The starting design is an 88-residue helical minibinder that lies against an RNA polymerase ECF-type sigma factor, mainly through its first two helices and the loops that follow them.

Target sequence: MSYDEEKLIKELTNDSQKALSEIYRLYAPRIYAFGLRYCKSHEKVEELVSDTFLWLWNNRHNIYMKHSLKSILFLRMRHFLINNYRATIHSPEYENYLEYRESIANVPNDPLEYDDFVRQLHACINALPPIQAKVVRMAKFDMLNNRTIADRLNIAEQTVKNLLSLGLKAMRKQLQAAKYLPLLLFYVN

Starting binder sequence: MTEEERIDLIMGIFAGGSLELAKEMLRNGEEPEEVVRDILIIFQDFSREDLEAFGRNLLRLIEADPESFPEEFREALERLVAERLRRS

Modelled complex:
Amino acid sequence: MSYDEEKLIKELTNDSQKALSEIYRLYAPRIYAFGLRYCKSHEKVEELVSDTFLWLWNNRHNIYMKHSLKSILFLRMRHFLINNYRATIHSPEYENYLEYRESIANVPNDPLEYDDFVRQLHACINALPPIQAKVVRMAKFDMLNNRTIADRLNIAEQTVKNLLSLGLKAMRKQLQAAKYLPLLLFYVN
Amino acid sequence: MTEEERIDLIMGIFAGGSLELAKEMLRNGEEPEEVVRDILIIFQDFSREDLEAFGRNLLRLIEADPESFPEEFREALERLVAERLRRS
Repeated sequence: MSYDEEKLIKELTNDSQKALSEIYRLYAPRIYAFGLRYCKSHEKVEELVSDTFLWLWNNRHNIYMKHSLKSILFLRMRHFLINNYRATIHSPEYENYLEYRESIANVPNDPLEYDDFVRQLHACINALPPIQAKVVRMAKFDMLNNRTIADRLNIAEQTVKNLLSLGLKAMRKQLQAAKYLPLLLFYVN
Repeated sequence: MTEEERIDLIMGIFAGGSLELAKEMLRNGEEPEEVVRDILIIFQDFSREDLEAFGRNLLRLIEADPESFPEEFREALERLVAERLRRS
């Protein structure tokens, strides 16, 4: 489904928490993947990702953008990463600080690791029994609740819950050893 | 290297990234003053020293590539940075 970014930004500036949630689901995994390249603490990266979206919410009335939401969020995340590095260095060596700053400034907004993760995620879903794959896609990519999925598939809501549980469990098992475990948490927990 | 030199180098990198964002927003038809305001909000937590170095680097980079930025953008930048410095 195509996303109207301008409409979503307008809803956000009118205090829509649903709009913030949708923006988060669109961009948080990408920003998280970016952060993991430069910060090895998953907890710290999660904190900085949360801080980025909190910043967006707190400043929603002072932002004029109609487009470029991804670029704005990534620039803010780069700012957080560099400031976090500055704050954690007790006696930073000149060369170490310059290297860290340069490495963050030159990294593309959409890391290749995220694209590879998305490909592996889809391959994993495609390997599920067809009905489980369909339910997983409807729940996690189309963001449909179990009642809506049940109505569309003409099955009981409890059957949707069971199919989703089985599909997500199989996906966690298959992807558990992959280097993408932290990113997987955005989709299967 | 002095603390001031280190700050200037850091702010040069932020300025470069900010101007690449500005070009994107201007190509999308967004108003120059609004682009500047959005950039400044991204860095709302800059100290006075950081903001001064950031502003200097933004202007330096604009002067190096003047055809990419309308005069209204540079004028808004100078005015809005000055306004924020008065508040900090």

All the structures here, and every gain or loss in binding, are computational predictions that have not been checked by experiment.

Binder helix 1 runs along the target, with F14 against target H79 and I82, L21 against target I72, and E24 hydrogen bonding to target S68 and S71. On helix 2, E34, R37 and D38 face the target loop around Y64, while I41 and I42 meet target W55. In the next loop, binder Q44 hydrogen bonds to target W55 and N59, and binder D45 forms a salt bridge with target R76. Helix 3 adds a salt bridge from D50 to target R86.

Each mutant is compared with its parent, meaning the best design at that point.

## Mutant 1: positions 9 and 38

The changes are L to R at position 9, in helix 1, and D to I at position 38, in helix 2. Together they are predicted to improve binding greatly.

Binder D38 hydrogen bonds to the backbone of target Y64 and M65. Isoleucine gives up those bonds but nestles among target I63, M65 and I72, all hydrophobic. Burying a carboxylate is costly, so a nonpolar side chain plausibly suits this spot better, even though binder M25 and R37 lose contacts with the target loop. Binder R9 lies against target R101, which the leucine only grazes, but it also brings two positive charges together. Position 38 looks the likelier source of the gain, although neither change is tested alone. This mutant becomes the parent.

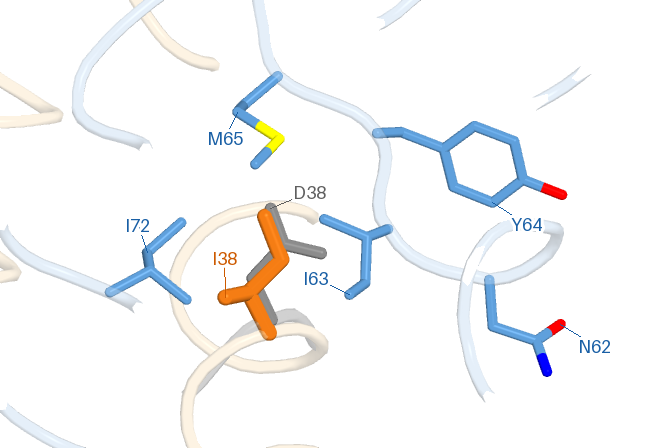
D to I at position 38 beside target I63, Y64, M65 and I72, with the old side chain gray, the new one orange and target residues blue. Dashes in these pictures mark polar contacts in a single prediction; the description keeps to bonds found in a majority of the models.

## Mutant 2: position 24

With E to Y at position 24, in helix 1, the modelled interface deteriorates sharply.

The glutamate hydrogen bonds to target S68 and S71, whereas the tyrosine merely rests on S68. Binder N28 also loses its hydrogen bond to that serine. A carboxylate can accept bonds from two neighboring hydroxyls, an arrangement that a bulky ring apparently cannot reproduce here. New packing by binder M25 and I41 does not make up the difference, and the parent keeps E24.

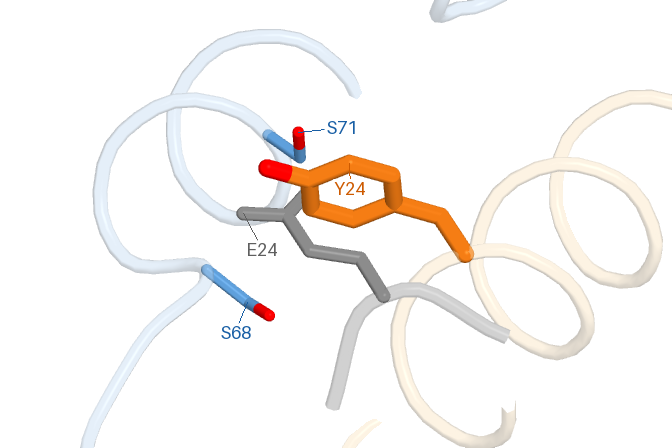
E to Y at position 24, with target S68 and S71.

## Mutant 3: positions 6 and 41

Combining R to I at position 6, in helix 1, with I to L at position 41, in helix 2, leaves predicted binding essentially unchanged.

Binder L41 does what the isoleucine does: it touches target W55, N59 and N62 and keeps the backbone hydrogen bond to W55. That fits a swap between aliphatic side chains of equal size. Binder I6 keeps the arginine's contact with target Y94 and loses the one with Y97. Neither change is carried forward.

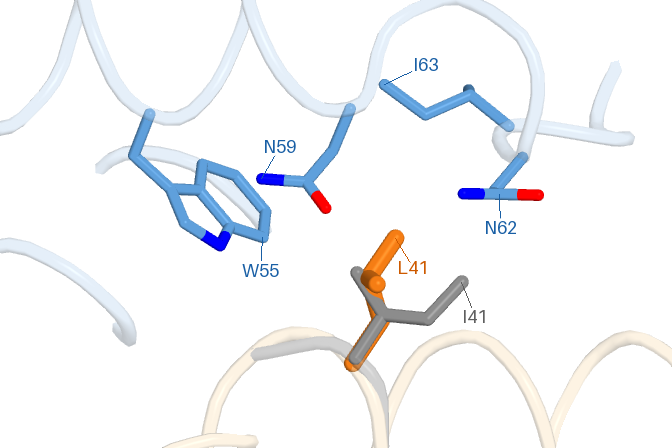
I to L at position 41, with target W55, N59, N62 and I63.

## Mutant 4: positions 13 and 18

This mutant has two changes in helix 1, I to D at position 13 and S to Y at position 18. It is predicted to bind much more weakly.

Binder I13 lies against target R101 and A105, and aspartate trades that packing for a salt bridge to R101. Exposed salt bridges often contribute little, and aspartate is a poor helix former. Binder Y18, for all its bulk, only brushes target L75, as the serine does. Hydrogen bonds from binder E30 to the target H67 backbone and from binder Q44 to target N59 also disappear. Either change could be responsible, and both are dropped.

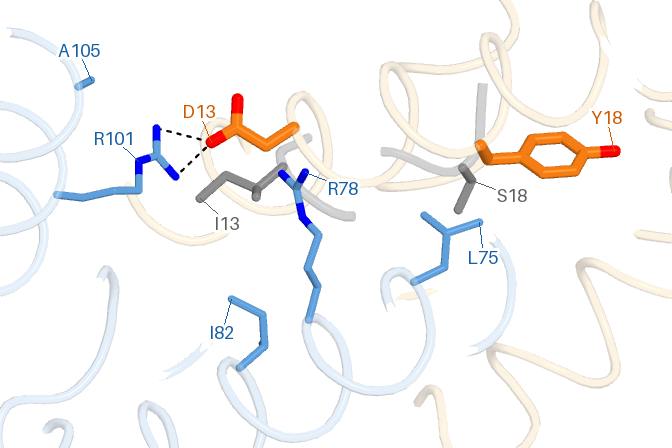
I to D at position 13 and S to Y at position 18, with target L75, R78, I82, R101 and A105.

## Mutant 5: positions 14 and 34

Here F to E at position 14, in helix 1, comes with E to Y at position 34, in helix 2. The pair is computed to be favorable.

Binder E14 still touches target I82, but hydrogen bonds to H79 where the phenylalanine simply leans on it. At position 34, the glutamate contacts only target Y64, while the tyrosine covers Y64 and M65 and hydrogen bonds to the backbone of N62, Y64 and M65. Further hydrogen bonds link the binder I13 backbone to target R78 and binder D45 to target N83. Both new side chains seem to satisfy polar groups while retaining packing, so both may contribute. This is the new parent.

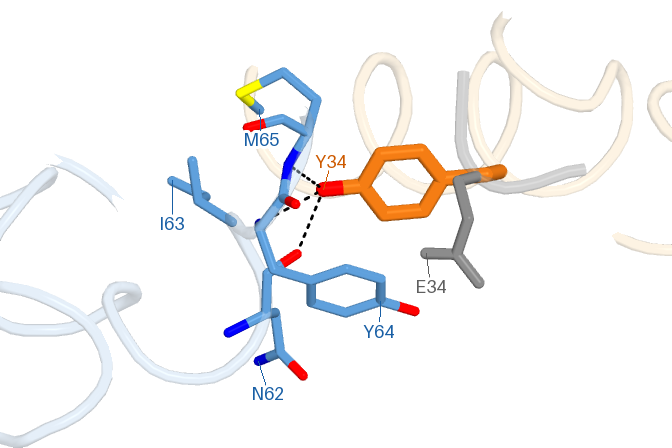
E to Y at position 34, with target N62, I63, Y64 and M65.

## Mutant 6: positions 7 and 42

Changing I to E at position 7, in helix 1, and I to S at position 42, in helix 2, is predicted to destabilize the complex.

Binder I42 fills the space among target W55, I72, L75 and R76. Serine keeps the backbone hydrogen bond to R76 but none of the packing, probably leaving a hydrophobic pocket unfilled. Binder E7 gains a salt bridge to target R86, which the isoleucine hardly reaches, and several other helix 1 contacts shift. The added charge pairing is evidently not enough, so the parent stays.

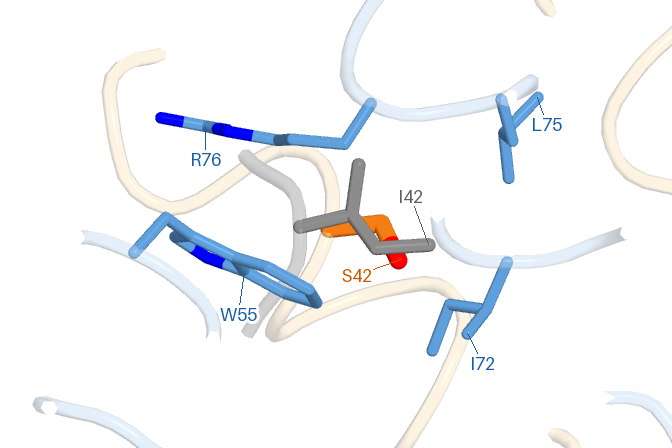
I to S at position 42, with target W55, I72, L75 and R76.

## Mutant 7: position 14

On its own, E to L at position 14 is predicted to impair binding.

Leucine keeps the contact with target I82 but cannot hydrogen bond to H79. The bonds from binder I13 to target R78 and binder D45 to target N83, both gained in mutant 5, go too. This suggests that the glutamate supports a small polar network that a little extra packing elsewhere cannot replace. Binder E14 is retained.

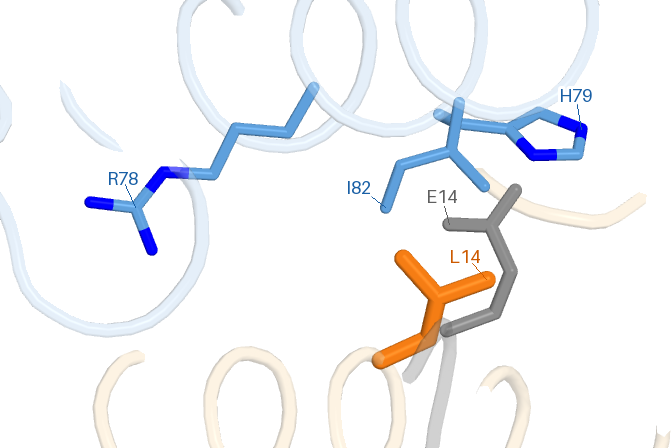
E to L at position 14, with target R78, H79 and I82.

## Mutant 8: position 42

The single change of I to D at position 42 is computed to be strongly unfavorable.

The mutant cannot be placed reliably on the target, so there are no new contacts to interpret. Judging from the parent, aspartate would remove the packing against target W55, I72, L75 and R76 and put a charge in largely nonpolar surroundings. That reading agrees with the serine in mutant 6. The parent keeps its isoleucine.

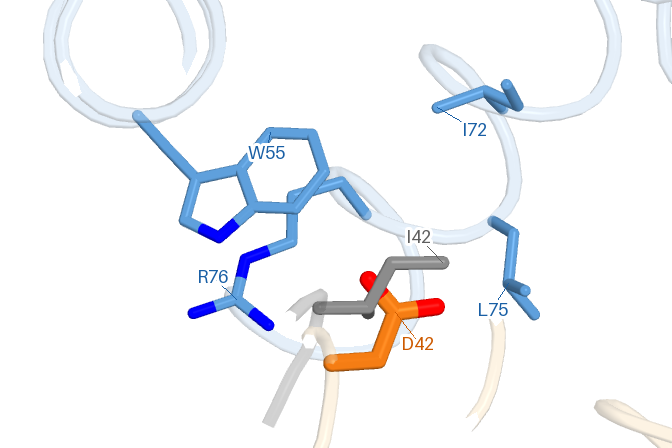
I to D at position 42, with target W55, I72, L75 and R76.

## Mutant 9: positions 13 and 41

When I to M at position 13 is paired with I to Y at position 41, the modelled interface deteriorates.

Binder M13 touches target E102 instead of R101 and loses the backbone hydrogen bond to R78. Binder Y41 keeps its backbone bond to target W55 and adds a hydrogen bond to N62, but no longer packs against W55 or N59. The ring may fit poorly where isoleucine and leucine both sit comfortably, although the two changes cannot be separated. Despite a new salt bridge from binder R6 to target E95, neither is kept.

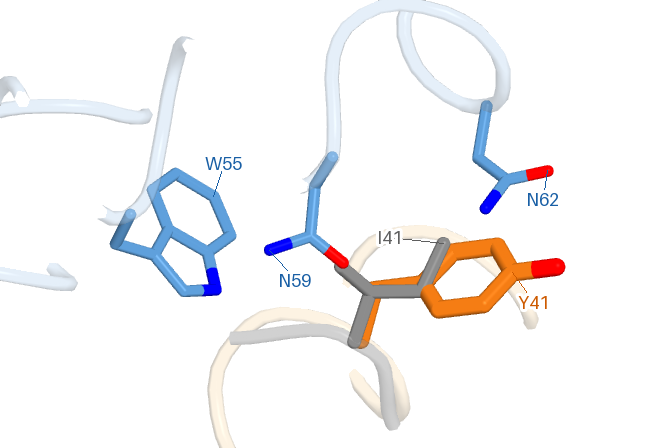
I to Y at position 41, with target W55, N59 and N62.

## Mutant 10: position 18

With S to A at position 18, in helix 1, the design is predicted to bind more tightly.

The contacts do not explain this, since both residues only graze target L75. Alanine favors helices more than serine does, so it may steady helix 1 without the bulk of the tyrosine in mutant 4. This mutant takes over as the parent.

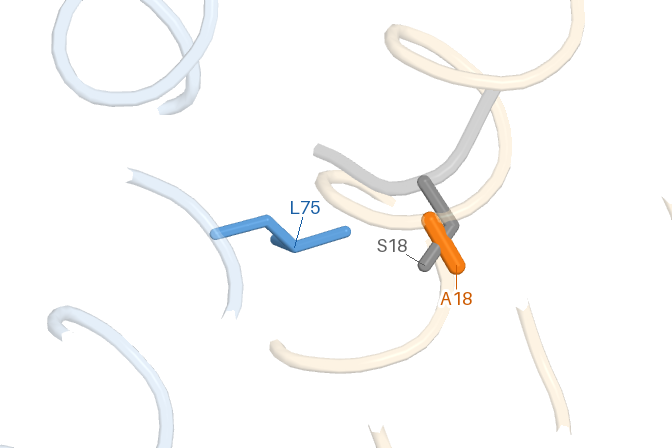
S to A at position 18, with target L75.

## Mutant 11: positions 6 and 14

The changes are R to W at position 6 and E to F at position 14, which restores the starting residue there. The combination is computed to be unfavorable.

Binder W6 removes a positive charge near target R86 and spreads over R86, Y94 and Y97, which looks helpful in isolation. However, in this parent E14 has a salt bridge to target R78 as well as its hydrogen bond to H79, and phenylalanine can make neither. The bonds from binder I13 to target R78 and binder D45 to target N83 vanish again. The resemblance to mutant 7 points to position 14 as the probable cause. The parent is unchanged.

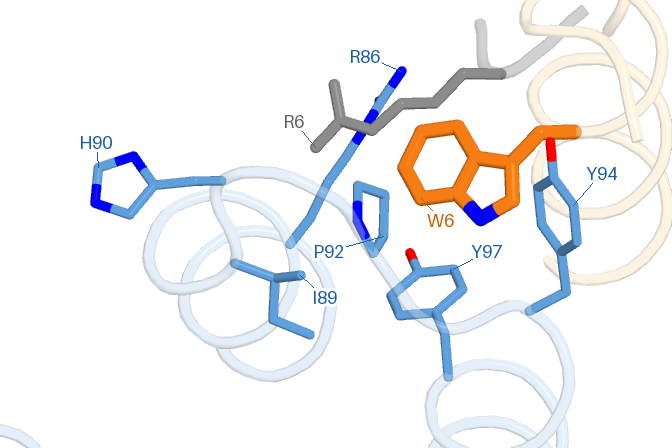
R to W at position 6, with target R86, I89, Y94 and Y97.

## Mutant 12: positions 6 and 50

Making R to E at position 6 and D to E at position 50, in helix 3, is computed to be roughly neutral.

Binder E6 relieves the like-charge approach to target R86 but only skims Y85 and I89. Binder E50 preserves the aspartate's salt bridge to target R86. As in mutant 3, position 6 appears to matter little, and neither change is adopted.

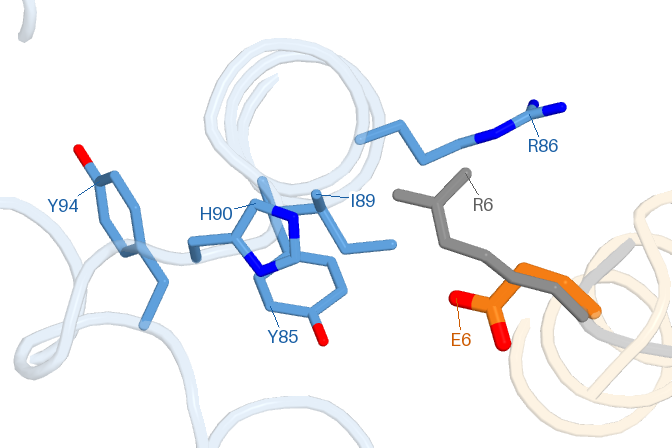
R to E at position 6, with target Y85, R86 and I89.

## Mutant 13: position 44

Changing Q to R at position 44, in the loop after helix 2, is predicted to impair binding.

The glutamine hydrogen bonds to target W55 and N59, while arginine makes only glancing contact with N59 and R76. An amide can both accept and donate hydrogen bonds, whereas the longer arginine side chain only donates, which probably makes it a poor partner for the tryptophan NH. Binder Q44 stays.

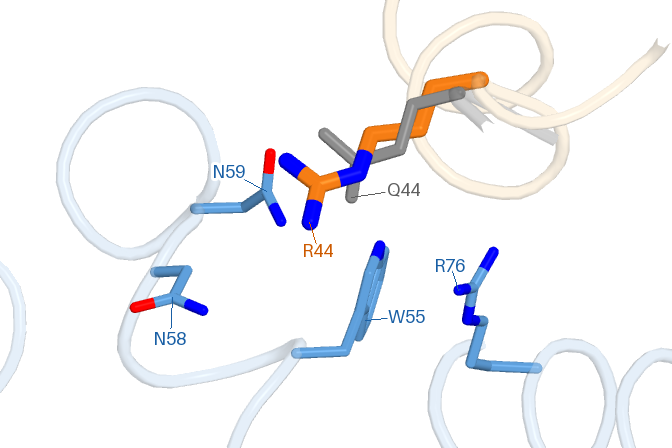
Q to R at position 44, with target W55, N58, N59 and R76.

## Mutant 14: position 14

E to L at position 14, now made in the parent carrying A18, is predicted to destabilize the complex.

Leucine again holds on to target I82 alone, giving up the salt bridge to R78 and the hydrogen bond to H79. Binder I13 and D45 lose the same bonds as in mutant 7. Getting this result in two backgrounds strengthens the case for the glutamate, which is kept.

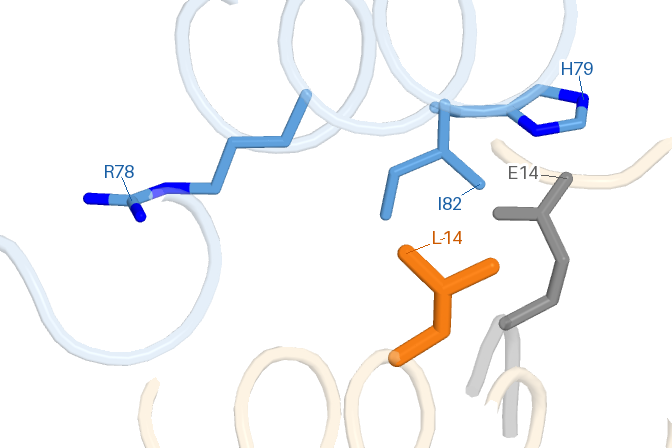
E to L at position 14, shown beside target R78, H79 and I82.

## Mutant 15: positions 9 and 46

This mutant carries R to I at position 9 and F to W at position 46, in the loop after helix 2. It is predicted to bind more weakly.

Binder R9 has no consistent target contact in this parent, while I9 rests on target R101. Binder W46 lies against target H79 just as the phenylalanine does. The contacts therefore offer no clear reason for the loss, and neither change is carried forward.

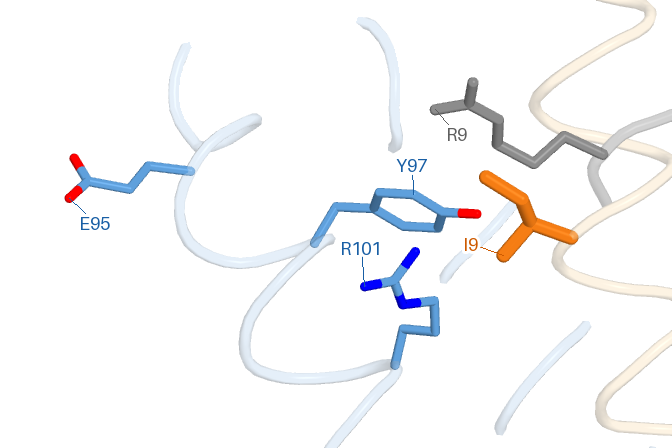
R to I at position 9, with target E95, Y97 and R101.

## What the predictions favor

The best design overall is mutant 10: MTEEERIDRIMGIEAGGALELAKEMLRNGEEPEYVVRIILIIFQDFSREDLEAFGRNLLRLIEADPESFPEEFREALERLVAERLRRS

It carries L to R at position 9, F to E at position 14, S to A at position 18, E to Y at position 34 and D to I at position 38. Its interface is modelled with confidence, and it is predicted to bind far more tightly than the starting design.

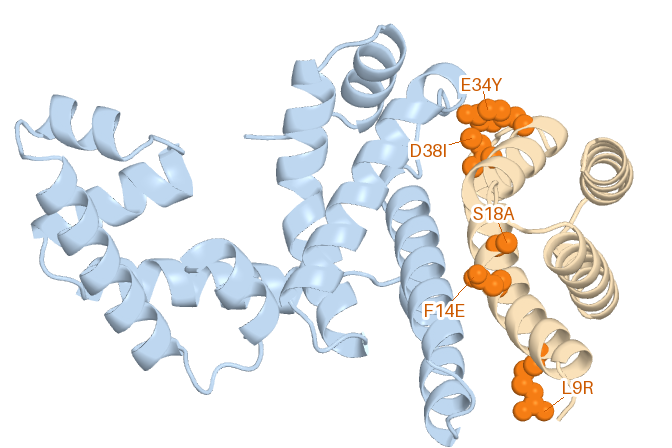
The whole final complex, with the target pale blue, the binder pale orange and the side chains that differ from the start as orange spheres.

The predictions favor an aliphatic core on binder helix 2, with I38 against target I63, M65 and I72, isoleucine or leucine at position 41, and I42 among target W55, I72, L75 and R76. Beside it, binder Y34 offers the target loop both a ring and a hydroxyl. The support for I38 and Y34 comes from paired changes.

Around that core, the models prefer specific polar partners: binder E14 for target R78 and H79, binder E24 for target S68 and S71, and binder Q44 for target W55 and N59. Alanine is favored at binder position 18, while position 6 appears tolerant.

The predictions argue against small polar or charged residues at binder position 42, hydrophobic ones at 14, tyrosine at 24 and arginine at 44. With less certainty, they also disfavor replacing binder I13 or placing tyrosine at 18 or 41. In these models, a new salt bridge at the edge of the interface does not make up for lost packing at its center.